The binder studied here covers a surface made of a short helix, the strands beside it and the loop that follows it, on a multiubiquitin domain-containing protein from Actinomycetota. The binder is a nanobody, which reaches this surface mainly through its CDR2 and CDR3 loops. Every structure and every effect on binding described here comes from computation, and none has been measured.

Target sequence: MENEKPGKGNDKPGSPGGGNGPKPVTIFVNTIAHQVAKDDISYEDVVHLAYPEGHGGQNPGYTVLYERANGNKAGSLGPGQSVKAKDGMIFDVTPTNLS

Starting nanobody: QVQLVESGGGLVQAGGSLRLSCAVSGRTSGITAVGWFRQAPGKEREFVATILVKLRATLYADSVKGRFTISRDTAKNMVFLQMNSLKIEDTALYYCAVFAPEENRRRGYGVGYNYWGQGTQVTVSS

The predicted pose of the binder on its target:
């Protein structure tokens, strides 16, 4: 099977989904764009995108809110919950118990 | 339940390249993120790169963007960090770490990496 046929300039090395994975979508986490596979994105995934330090040994909570690009749905994610990643989704991630 | 062994560190001249490897063994099916971190003497451990398994998304610290590349070989349960254009300030002990949510569930709502390797030393000389 050949690579995805190019119709656009999606030729950058290091794109998500090495090999023959699905075409990525762009989401925004705290205003920063990320290329992700078109799959479920969890609370934990979004937090890692927003705060990649990986809070070792600490378990702070986060508020995760999202909006879809078409404006139809807004929602929130709690631990263990997921939503399908769609092009143009916007996530807002804030810690809920600052010290 | 998960064991991590880093390799590939060493001494290299500035401008050179190294490739770090992380062999992941044990119960690997629950791992959702793999990261590389580093710690220089007298400094706090800092994030270098991460890959989110399901989303296949990669993230890099600003200080390494364009020079370092994280990748996975799923068949071999290996994670790599290709380090190019190395600078003296990249000198550090480099750690591979994985996030397995089931362990953090017993500690409440946490996203912290819960399995860590022993580290591999990278020393960049002028």
């Amino acid at each position: 099977m050949e690579n995805e046929k190019p119709g656009k300039g999606n030729d950058k090395p290091g794109s998500p989904g090495g090999g023959n994975g699905p075409k990525p979508v762009t989401i925004f986490v705290n205003t920063i764009a990320h290329q992700v596979a078109k799959d479920d994105i969890s609370y934990e995934d979004v937090v890692h995108l927003a705060y990649p330090e990986g809070h070792g040994g600490q378990n702070p909570g986060y508020t995760v809110l999202y909006e879809r690009a078409n404006g139809n749905k807004a929602g929130s994610l709690g631990p263990g919950q997921s939503v399908k990643a769609k092009d143009g989704m916007i996530f807002d991630v804030t810690p809920t118990n600052l010290s | 339940q998960v064991q991590l062994v880093e390799s590939g560190g060493g001494l290299v001249q500035a401008g050179g390249s190294l490739r770090l490897s992380c062999a992941v063994s044990g119960r690997t099916s629950g791992i959702t993120a793999v990261g590389w971190f580093r710690q220089a003497p007298g400094k706090e451990r800092e994030f270098v790169a991460t890959i989110l398994v399901k989303l296949r998304a990669t993230l890099y610290a600003d200080s390494v963007k364009g020079r370092f590349t994280i990748s996975r070989d799923t068949a071999k349960n290996m994670v790599f960090l290709q380090m190019n254009s190395l600078k003296i300030e990249d000198t550090a002990l480099y750690y591979c770490a994985v996030f397995a949510p089931e362990e953090n569930r017993r500690r409440g709502y946490g996203v912290g990496y819960n399995y860590w390797g022993q580290g591999t030393q990278v020393t960049v000389s002028s």

Residues are numbered sequentially along each chain, without an antibody numbering scheme. At the outset, the nanobody's CDR2 lies against the target strand around V36 and against helix residues D45 and L49. CDR3 meets the same helix at E44, V47 and H48, while framework phenylalanines cover the target loop at P52 and E53. Mutations are always in the nanobody. Each mutant is built on, and compared with, the best design so far, called the reference; initially this is the starting nanobody.

The first mutant combines L55W, A57T and R107L, and is predicted to bind far worse. In the reference, L55 of CDR2 nestles against the target's V36, I41 and D45, and its backbone hydrogen-bonds to that of the target's A37. A57 only grazes the target, and R107 has no lasting contact. The mutant finds no reliable placement. Tryptophan may be too bulky for the leucine's site, though the mutations cannot be judged separately.

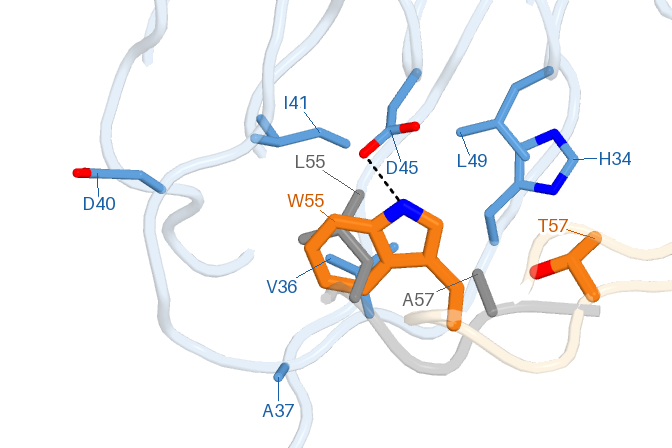
L55W and A57T near the target's V36, I41, D45 and L49, with old side chains in gray, new ones in orange and target residues in blue. Only one of the repeated predictions is pictured each time, with dashes for its possible hydrogen bonds; the text follows the consensus of the predictions, so the two can differ.

With L55A, R56G and Y113L, the nanobody is predicted to bind worse. Alanine at 55 keeps the backbone bond and the contact with the target's V36, but no longer reaches I41 or D45. Position 56 stays peripheral, and leucine at 113 gives up the tyrosine's contact with the target's G54. The nanobody shifts, and its V111 leaves the target's E44 and V47. A new hydrogen bond from its T50 to the target's H48 apparently does not compensate.

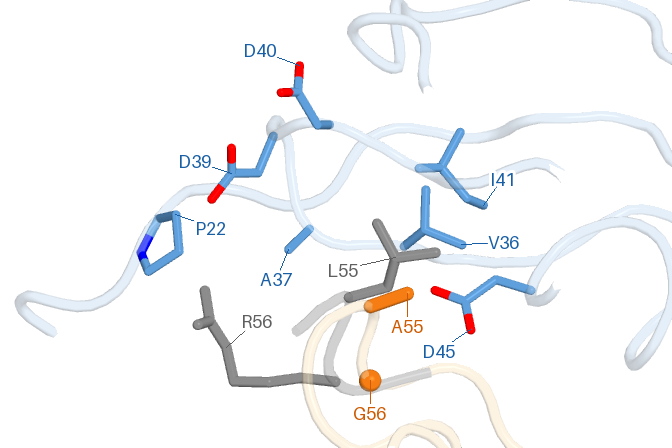
L55A and R56G, with the target's V36, A37, I41 and D45.

A57Q together with Y109Q is also predicted to bind worse. Glutamine at 57 reaches the target's V36 and L49, which alanine only brushed, while position 109 loses its faint contact with the target's N59 and P60. Elsewhere, the nanobody's L52 and V111 lose contacts along the helix. The longer side chain at 57 may gain its contacts at the expense of the wider fit.

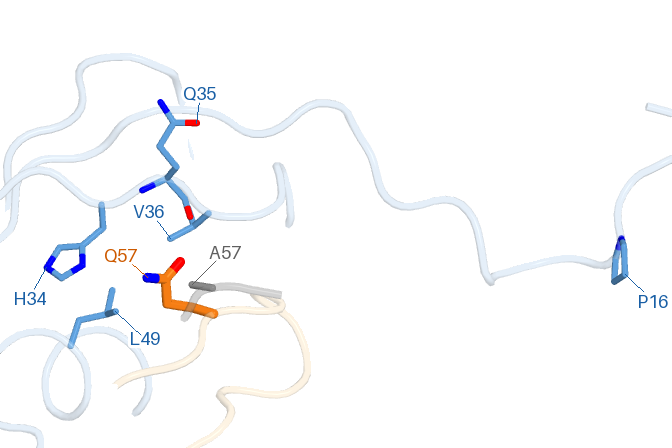
A57Q beside the target's Q35, V36 and L49.

Pairing L52Y with L55H gives a mutant predicted to bind far worse. Both leucines belong to CDR2, with L52 resting on the target's D45 and L49 and L55 just alongside. No dependable complex emerges once they are replaced. Rigid rings with polar groups are plausibly poor substitutes for branched hydrocarbon on this patch.

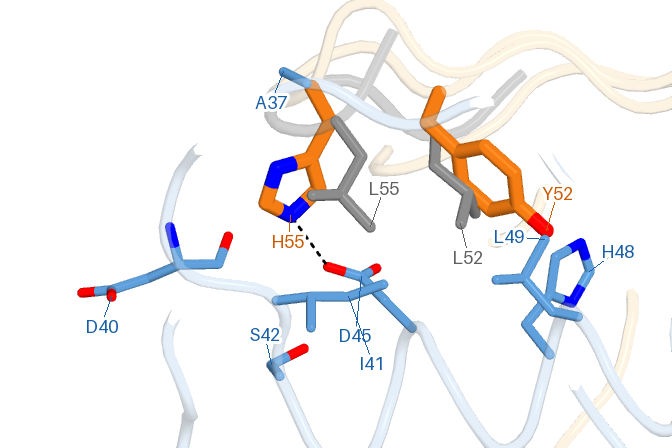
L52Y and L55H near the target's I41, D45, H48 and L49.

The mutant carrying L55S, R56G and V111T is predicted to bind far worse, and its position on the target is uncertain. R56 had little contact to lose, but L55 and V111 are the nonpolar side chains that meet the target's V36 and I41, and its E44, V47 and H48, respectively. Threonine is almost the shape of valine, yet burying its hydroxyl without a partner costs energy. Making both sites polar is a likely explanation.

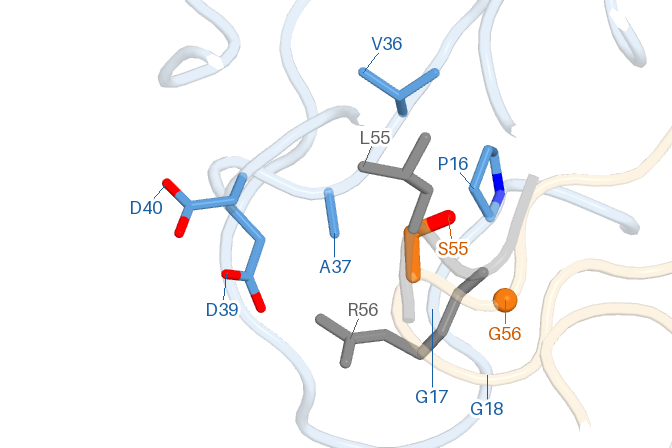
L55S and R56G laid onto the reference pose, near the target's V36, A37 and D39.

Next come A57T and L59T, and this mutant is predicted to bind better. Where alanine scarcely touched, T57 hydrogen-bonds to the backbone of the target's Q35 and leans on L49. Position 59 trades the target's L49 for P52, and the nanobody's K54 gains a hydrogen bond to the backbone of the target's D40. Threonine seems suited to this strand edge, being short and offering both a hydroxyl and a methyl. A57T also appeared in the first mutant, so its company evidently matters. Both mutations enter the reference.

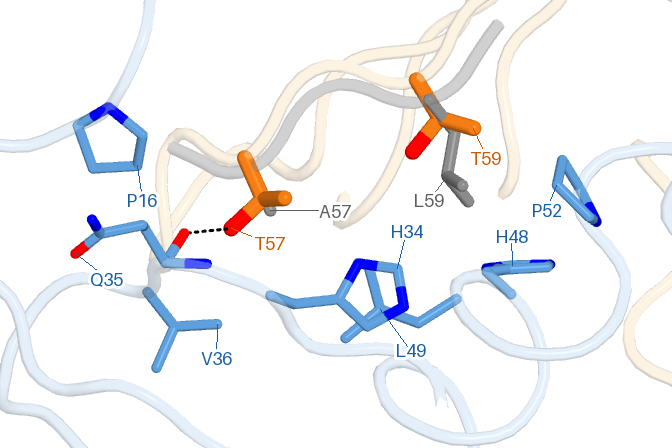
A57T and L59T, with the target's Q35, V36, L49 and P52.

R56K, T57P and F99I together are predicted to bind far worse, with no convincing bound arrangement. Position 56 was marginal, but proline at 57 lacks the hydroxyl and backbone NH that could donate a hydrogen bond to the target's Q35, and it constrains the loop. Isoleucine at 99 replaces a CDR3 ring that lay against the target's E44 and H48. Either change could be responsible.

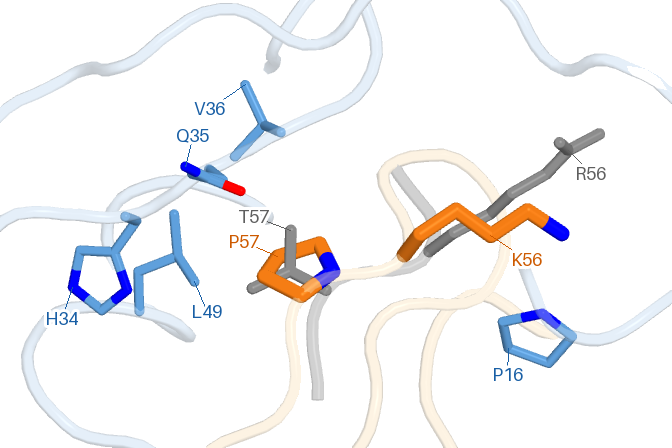
R56K and T57P near the target's P16, Q35 and L49.

Far worse binding is predicted for the combination of T50R, L55A and G112L. The nanobody's T50 sat at the fringe of the target's P52, and its G112 at the fringe of the loop from G54 to N59. The mutant cannot be placed reliably. Large side chains may crowd these spots, while alanine at 55 offers less surface to the target's V36 and I41.

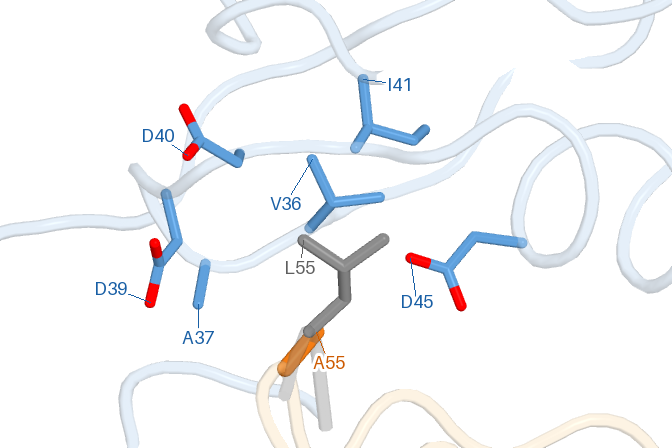
L55A laid onto the reference pose, beside the target's V36, I41 and D45.

The mutant with T59L, F99D and Y109G is predicted to bind better. The restored leucine at 59 spans the target's L49 and P52. Aspartate at 99 gives up the phenylalanine's contact with the target's E44 but hydrogen-bonds to H48, a natural partner for a carboxylate. Glycine at 109 relinquishes the tyrosine's contacts with the target's G61 and P79. The nanobody's A33 and L52 now also touch the histidine, although V111 loses its backbone bond to it. A closer fit around the target's H48 may explain the gain, without any one mutation earning the credit. This becomes the reference, keeping T57.

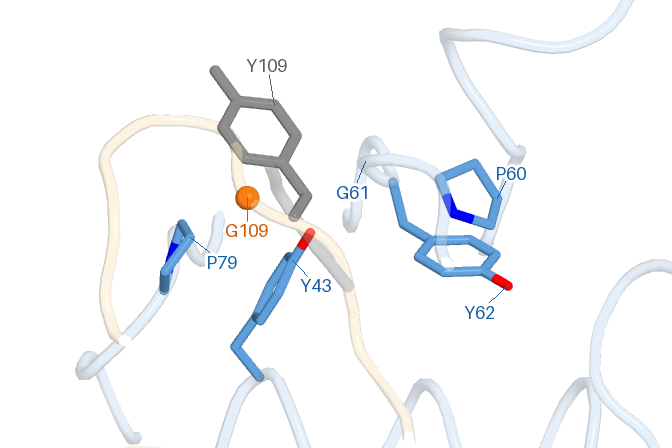
Y109G beside the target's P60, G61 and P79.

Introducing L52P, L55A and Y113W yields a nanobody predicted to bind far worse. Locally, little seems amiss: P52 of the nanobody still meets the target's H48 and L49, A55 retains the leucine's partners, and W113 adds a hydrogen bond to the backbone of the target's P52. However, the whole nanobody shifts, and its K54, T57 and P101 each lose contact with a target residue. The local contacts alone do not explain so large a drop.

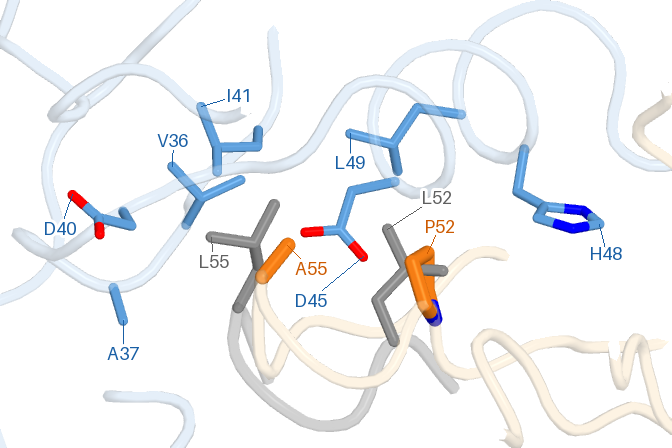
L52P and L55A, with the target's V36, I41, D45, H48 and L49.

R56F, R106K and G110L leave predicted binding about the same. Position 56 remains at the margin, and neither arginine nor lysine at 106 holds a steady contact. Leucine at 110 settles against the target's N59 and P60, while the nanobody's K54 loses side-by-side contact with the target's D40. These outlying positions appear tolerant, and the reference is unchanged.

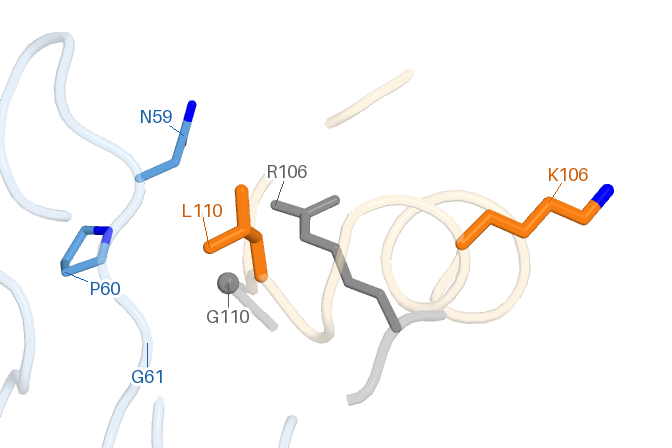
G110L and R106K, with the target's N59, P60 and G61.

A mutant bearing L55N, G110A and V111I is predicted to bind far worse and has no well-defined position on the target. In the reference, V111 is surrounded by the target's Y43, E44, V47, H48 and Y62, where even an extra carbon might not fit. Asparagine also puts a polar amide into the site of L55. Since position 110 has just accepted leucine, its alanine is the least likely cause.

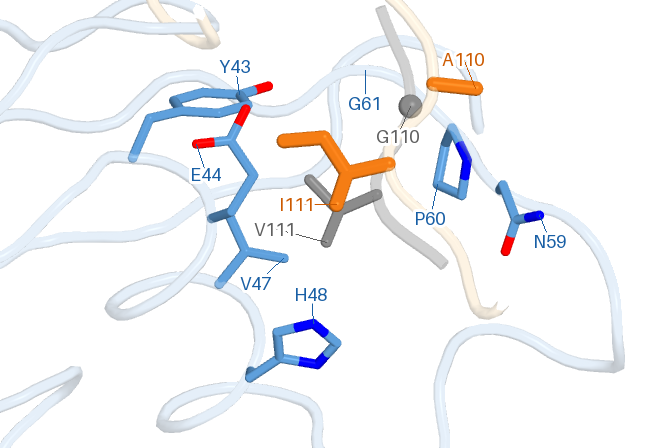
G110A and V111I laid onto the reference pose, near the target's Y43, V47, H48 and N59.

For V34M, G108D and G109E, the prediction is worse binding. None of these nanobody positions had a stable contact, and afterwards only E109 skims the target loop from N59 to G61. The losses occur elsewhere, at the nanobody's T57, L59 and P101. Replacing glycines may reshape CDR3, and added negative charge may be unwelcome near an acidic surface, but the contacts do not settle the cause.

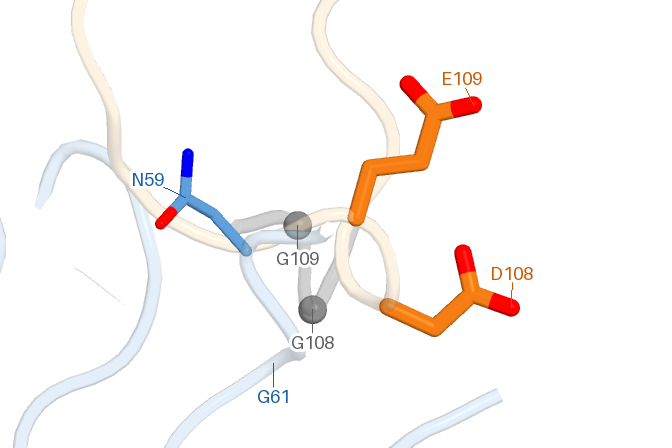
G108D and G109E near the target's N59 and G61, with the old binder laid onto the new pose.

D99V with P101V is predicted to bind far worse. Valine at 99 cannot make the aspartate's hydrogen bond and is left almost out of reach of the target's H48. Valine at 101 loses the proline's contact with the target's E44. The nanobody moves, and its V111 parts from the target's Y62. Together, the original residues probably help seat CDR3 on the helix.

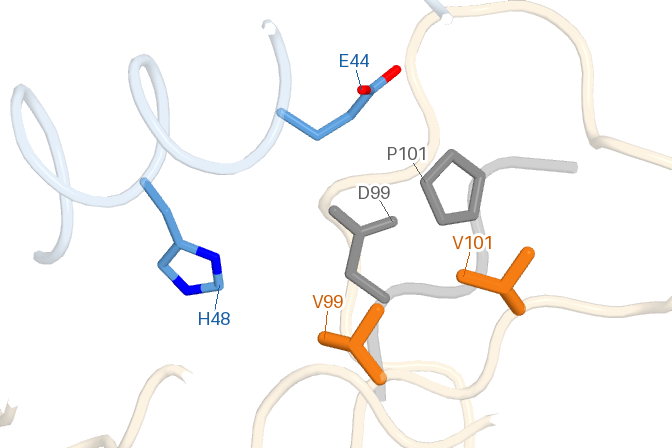
D99V and P101V beside the target's E44 and H48.

When A33K and T58F are combined, the nanobody is predicted to bind far worse, and no trustworthy complex is found. A33 of CDR1 lies directly against the target's H48, where a long, charged lysine may have no room. T58 had no regular target contact, so any harm from phenylalanine could be indirect.

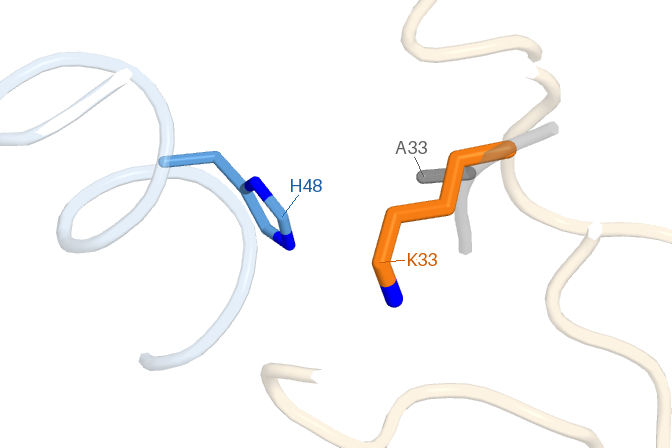
A33K next to the target's H48.

T50L and K54R give a mutant predicted to bind better. Threonine at 50 had no steady contact, whereas leucine reaches the target's H48 and P52. Arginine at 54 keeps the lysine's contacts with the target's D39 and D40, including the backbone hydrogen bond, and adds a salt bridge to D45. Its longer reach and broad charged group suit this cluster of aspartates. The nanobody's L52, L55 and L59 also gain contacts, while T57 and P101 lose some. Both mutations plausibly contribute, and both are carried into the reference.

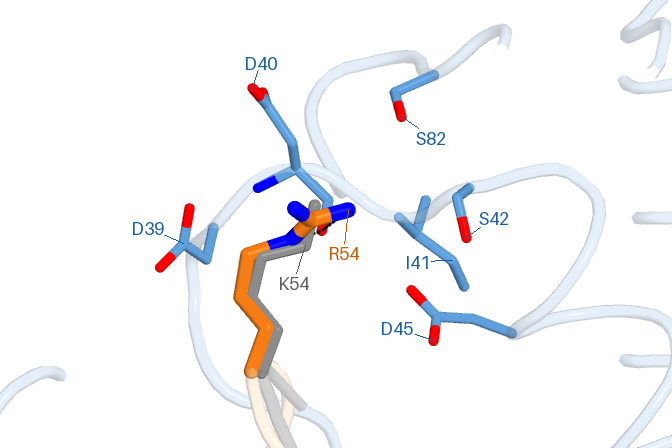
K54R among the target's D39, D40 and D45.

The pair D99T and Y113F is predicted to bind worse. Both new residues still touch the target's H48, and threonine even preserves a hydrogen bond to it. However, the nanobody's A33 and L50 lose that histidine, and L59 loses the target's H34. A neutral hydroxyl may hold the histidine less well than a carboxylate, or the tyrosine's hydroxyl may matter in a way the contacts do not reveal.

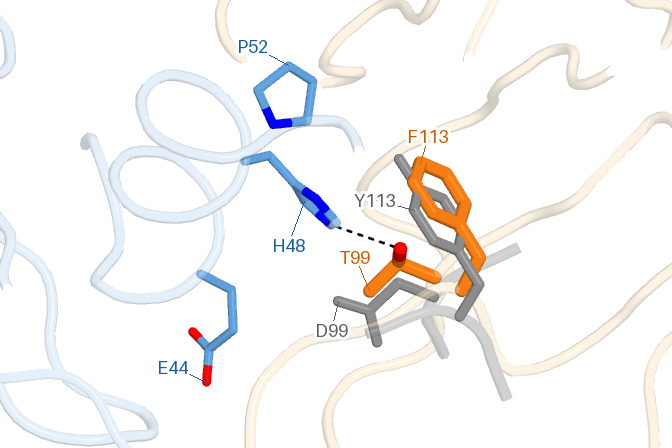
D99T and Y113F, with the target's E44, H48 and P52.

Predicted binding is essentially unchanged by R56Y and G109F. Tyrosine at 56 lies against the target's P16 and A37, while position 109 loses a backbone hydrogen bond to the target's Y43. Elsewhere, the nanobody's T32 hydrogen-bonds to the target's D45, and its R105 forms a salt bridge with E44. The added contacts bring no clear benefit, so the reference stays.

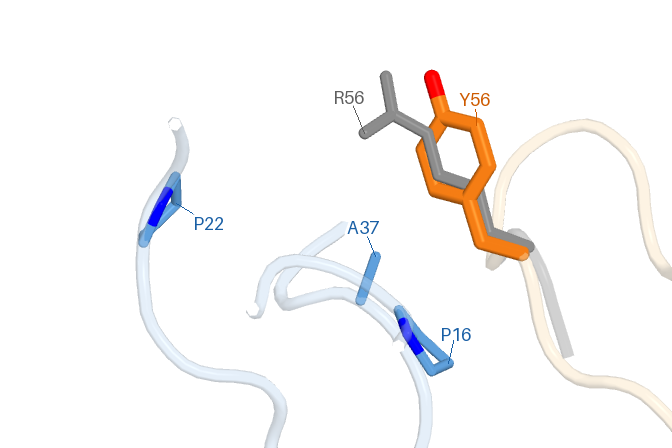
R56Y near the target's P16, P22 and A37.

L52P, L55A and V111P make a mutant that is predicted to bind far worse and lacks any reliable placement. The original residues cover much of the interface, from the target's V36 and I41 across the helix to Y62. V111 also hydrogen-bonds through its backbone to the target's N59. Shrinking the leucines and putting a proline into each loop probably disturbs both packing and backbone shape.

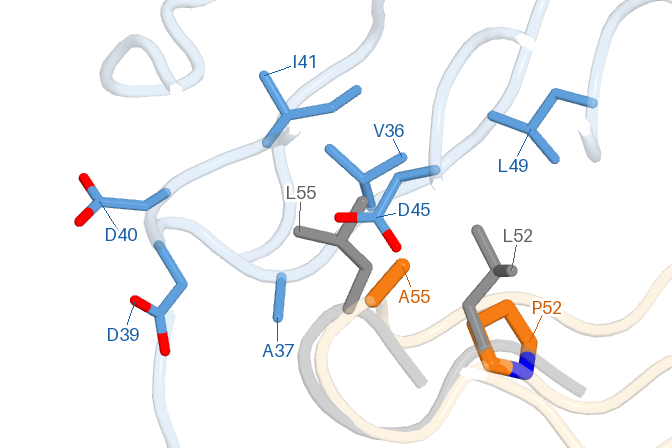
L52P and L55A laid onto the reference pose, near the target's V36, I41, D45 and L49.

The best design overall is the reference established by T50L and K54R. It differs from the start by T50L, K54R, A57T, F99D and Y109G, with position 59 back at leucine. It is predicted to bind far better than the starting nanobody, and its modelled interface is well defined.

Final nanobody: QVQLVESGGGLVQAGGSLRLSCAVSGRTSGITAVGWFRQAPGKEREFVALILVRLRTTLYADSVKGRFTISRDTAKNMVFLQMNSLKIEDTALYYCAVDAPEENRRRGGGVGYNYWGQGTQVTVSS

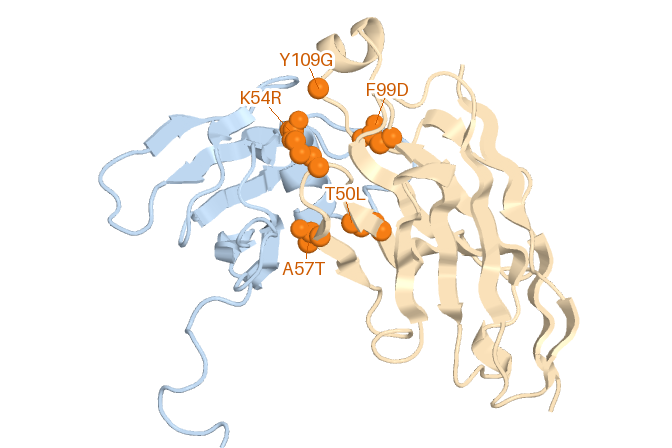
The whole final complex, with the target in pale blue, the nanobody in pale orange and side chains that differ from the start as orange spheres.

The predictions favor a binder that surrounds the target's H48 and holds the surface on either side. Around that histidine, they favor a small alanine at nanobody position 33, leucines at 50 and 52, aspartate at 99 and tyrosine at 113. On the strand side, they favor leucine at 55 against the target's V36 and I41, with its backbone paired to A37. Beside it belong threonine at 57, bonding to the backbone of the target's Q35, and arginine at 54, facing the target's D39, D40 and D45. Leucine at 59 and the framework's F47 cover the target's P52, while valine at 111 fits among the target's Y43, V47 and Y62.

The predictions disfavor replacing the nanobody's L52, L55 or V111: every mutant that does so is predicted to bind worse, although always with other mutations present. They also argue against prolines in the contacting stretch of CDR2, long charged residues at 33 or 50, and acidic residues at 108 and 109 together. Positions 56, 106 and 110 appear more forgiving, but extra contacts at the rim bring no predicted gain. Because these mutations were tried in groups, each preference remains an inference.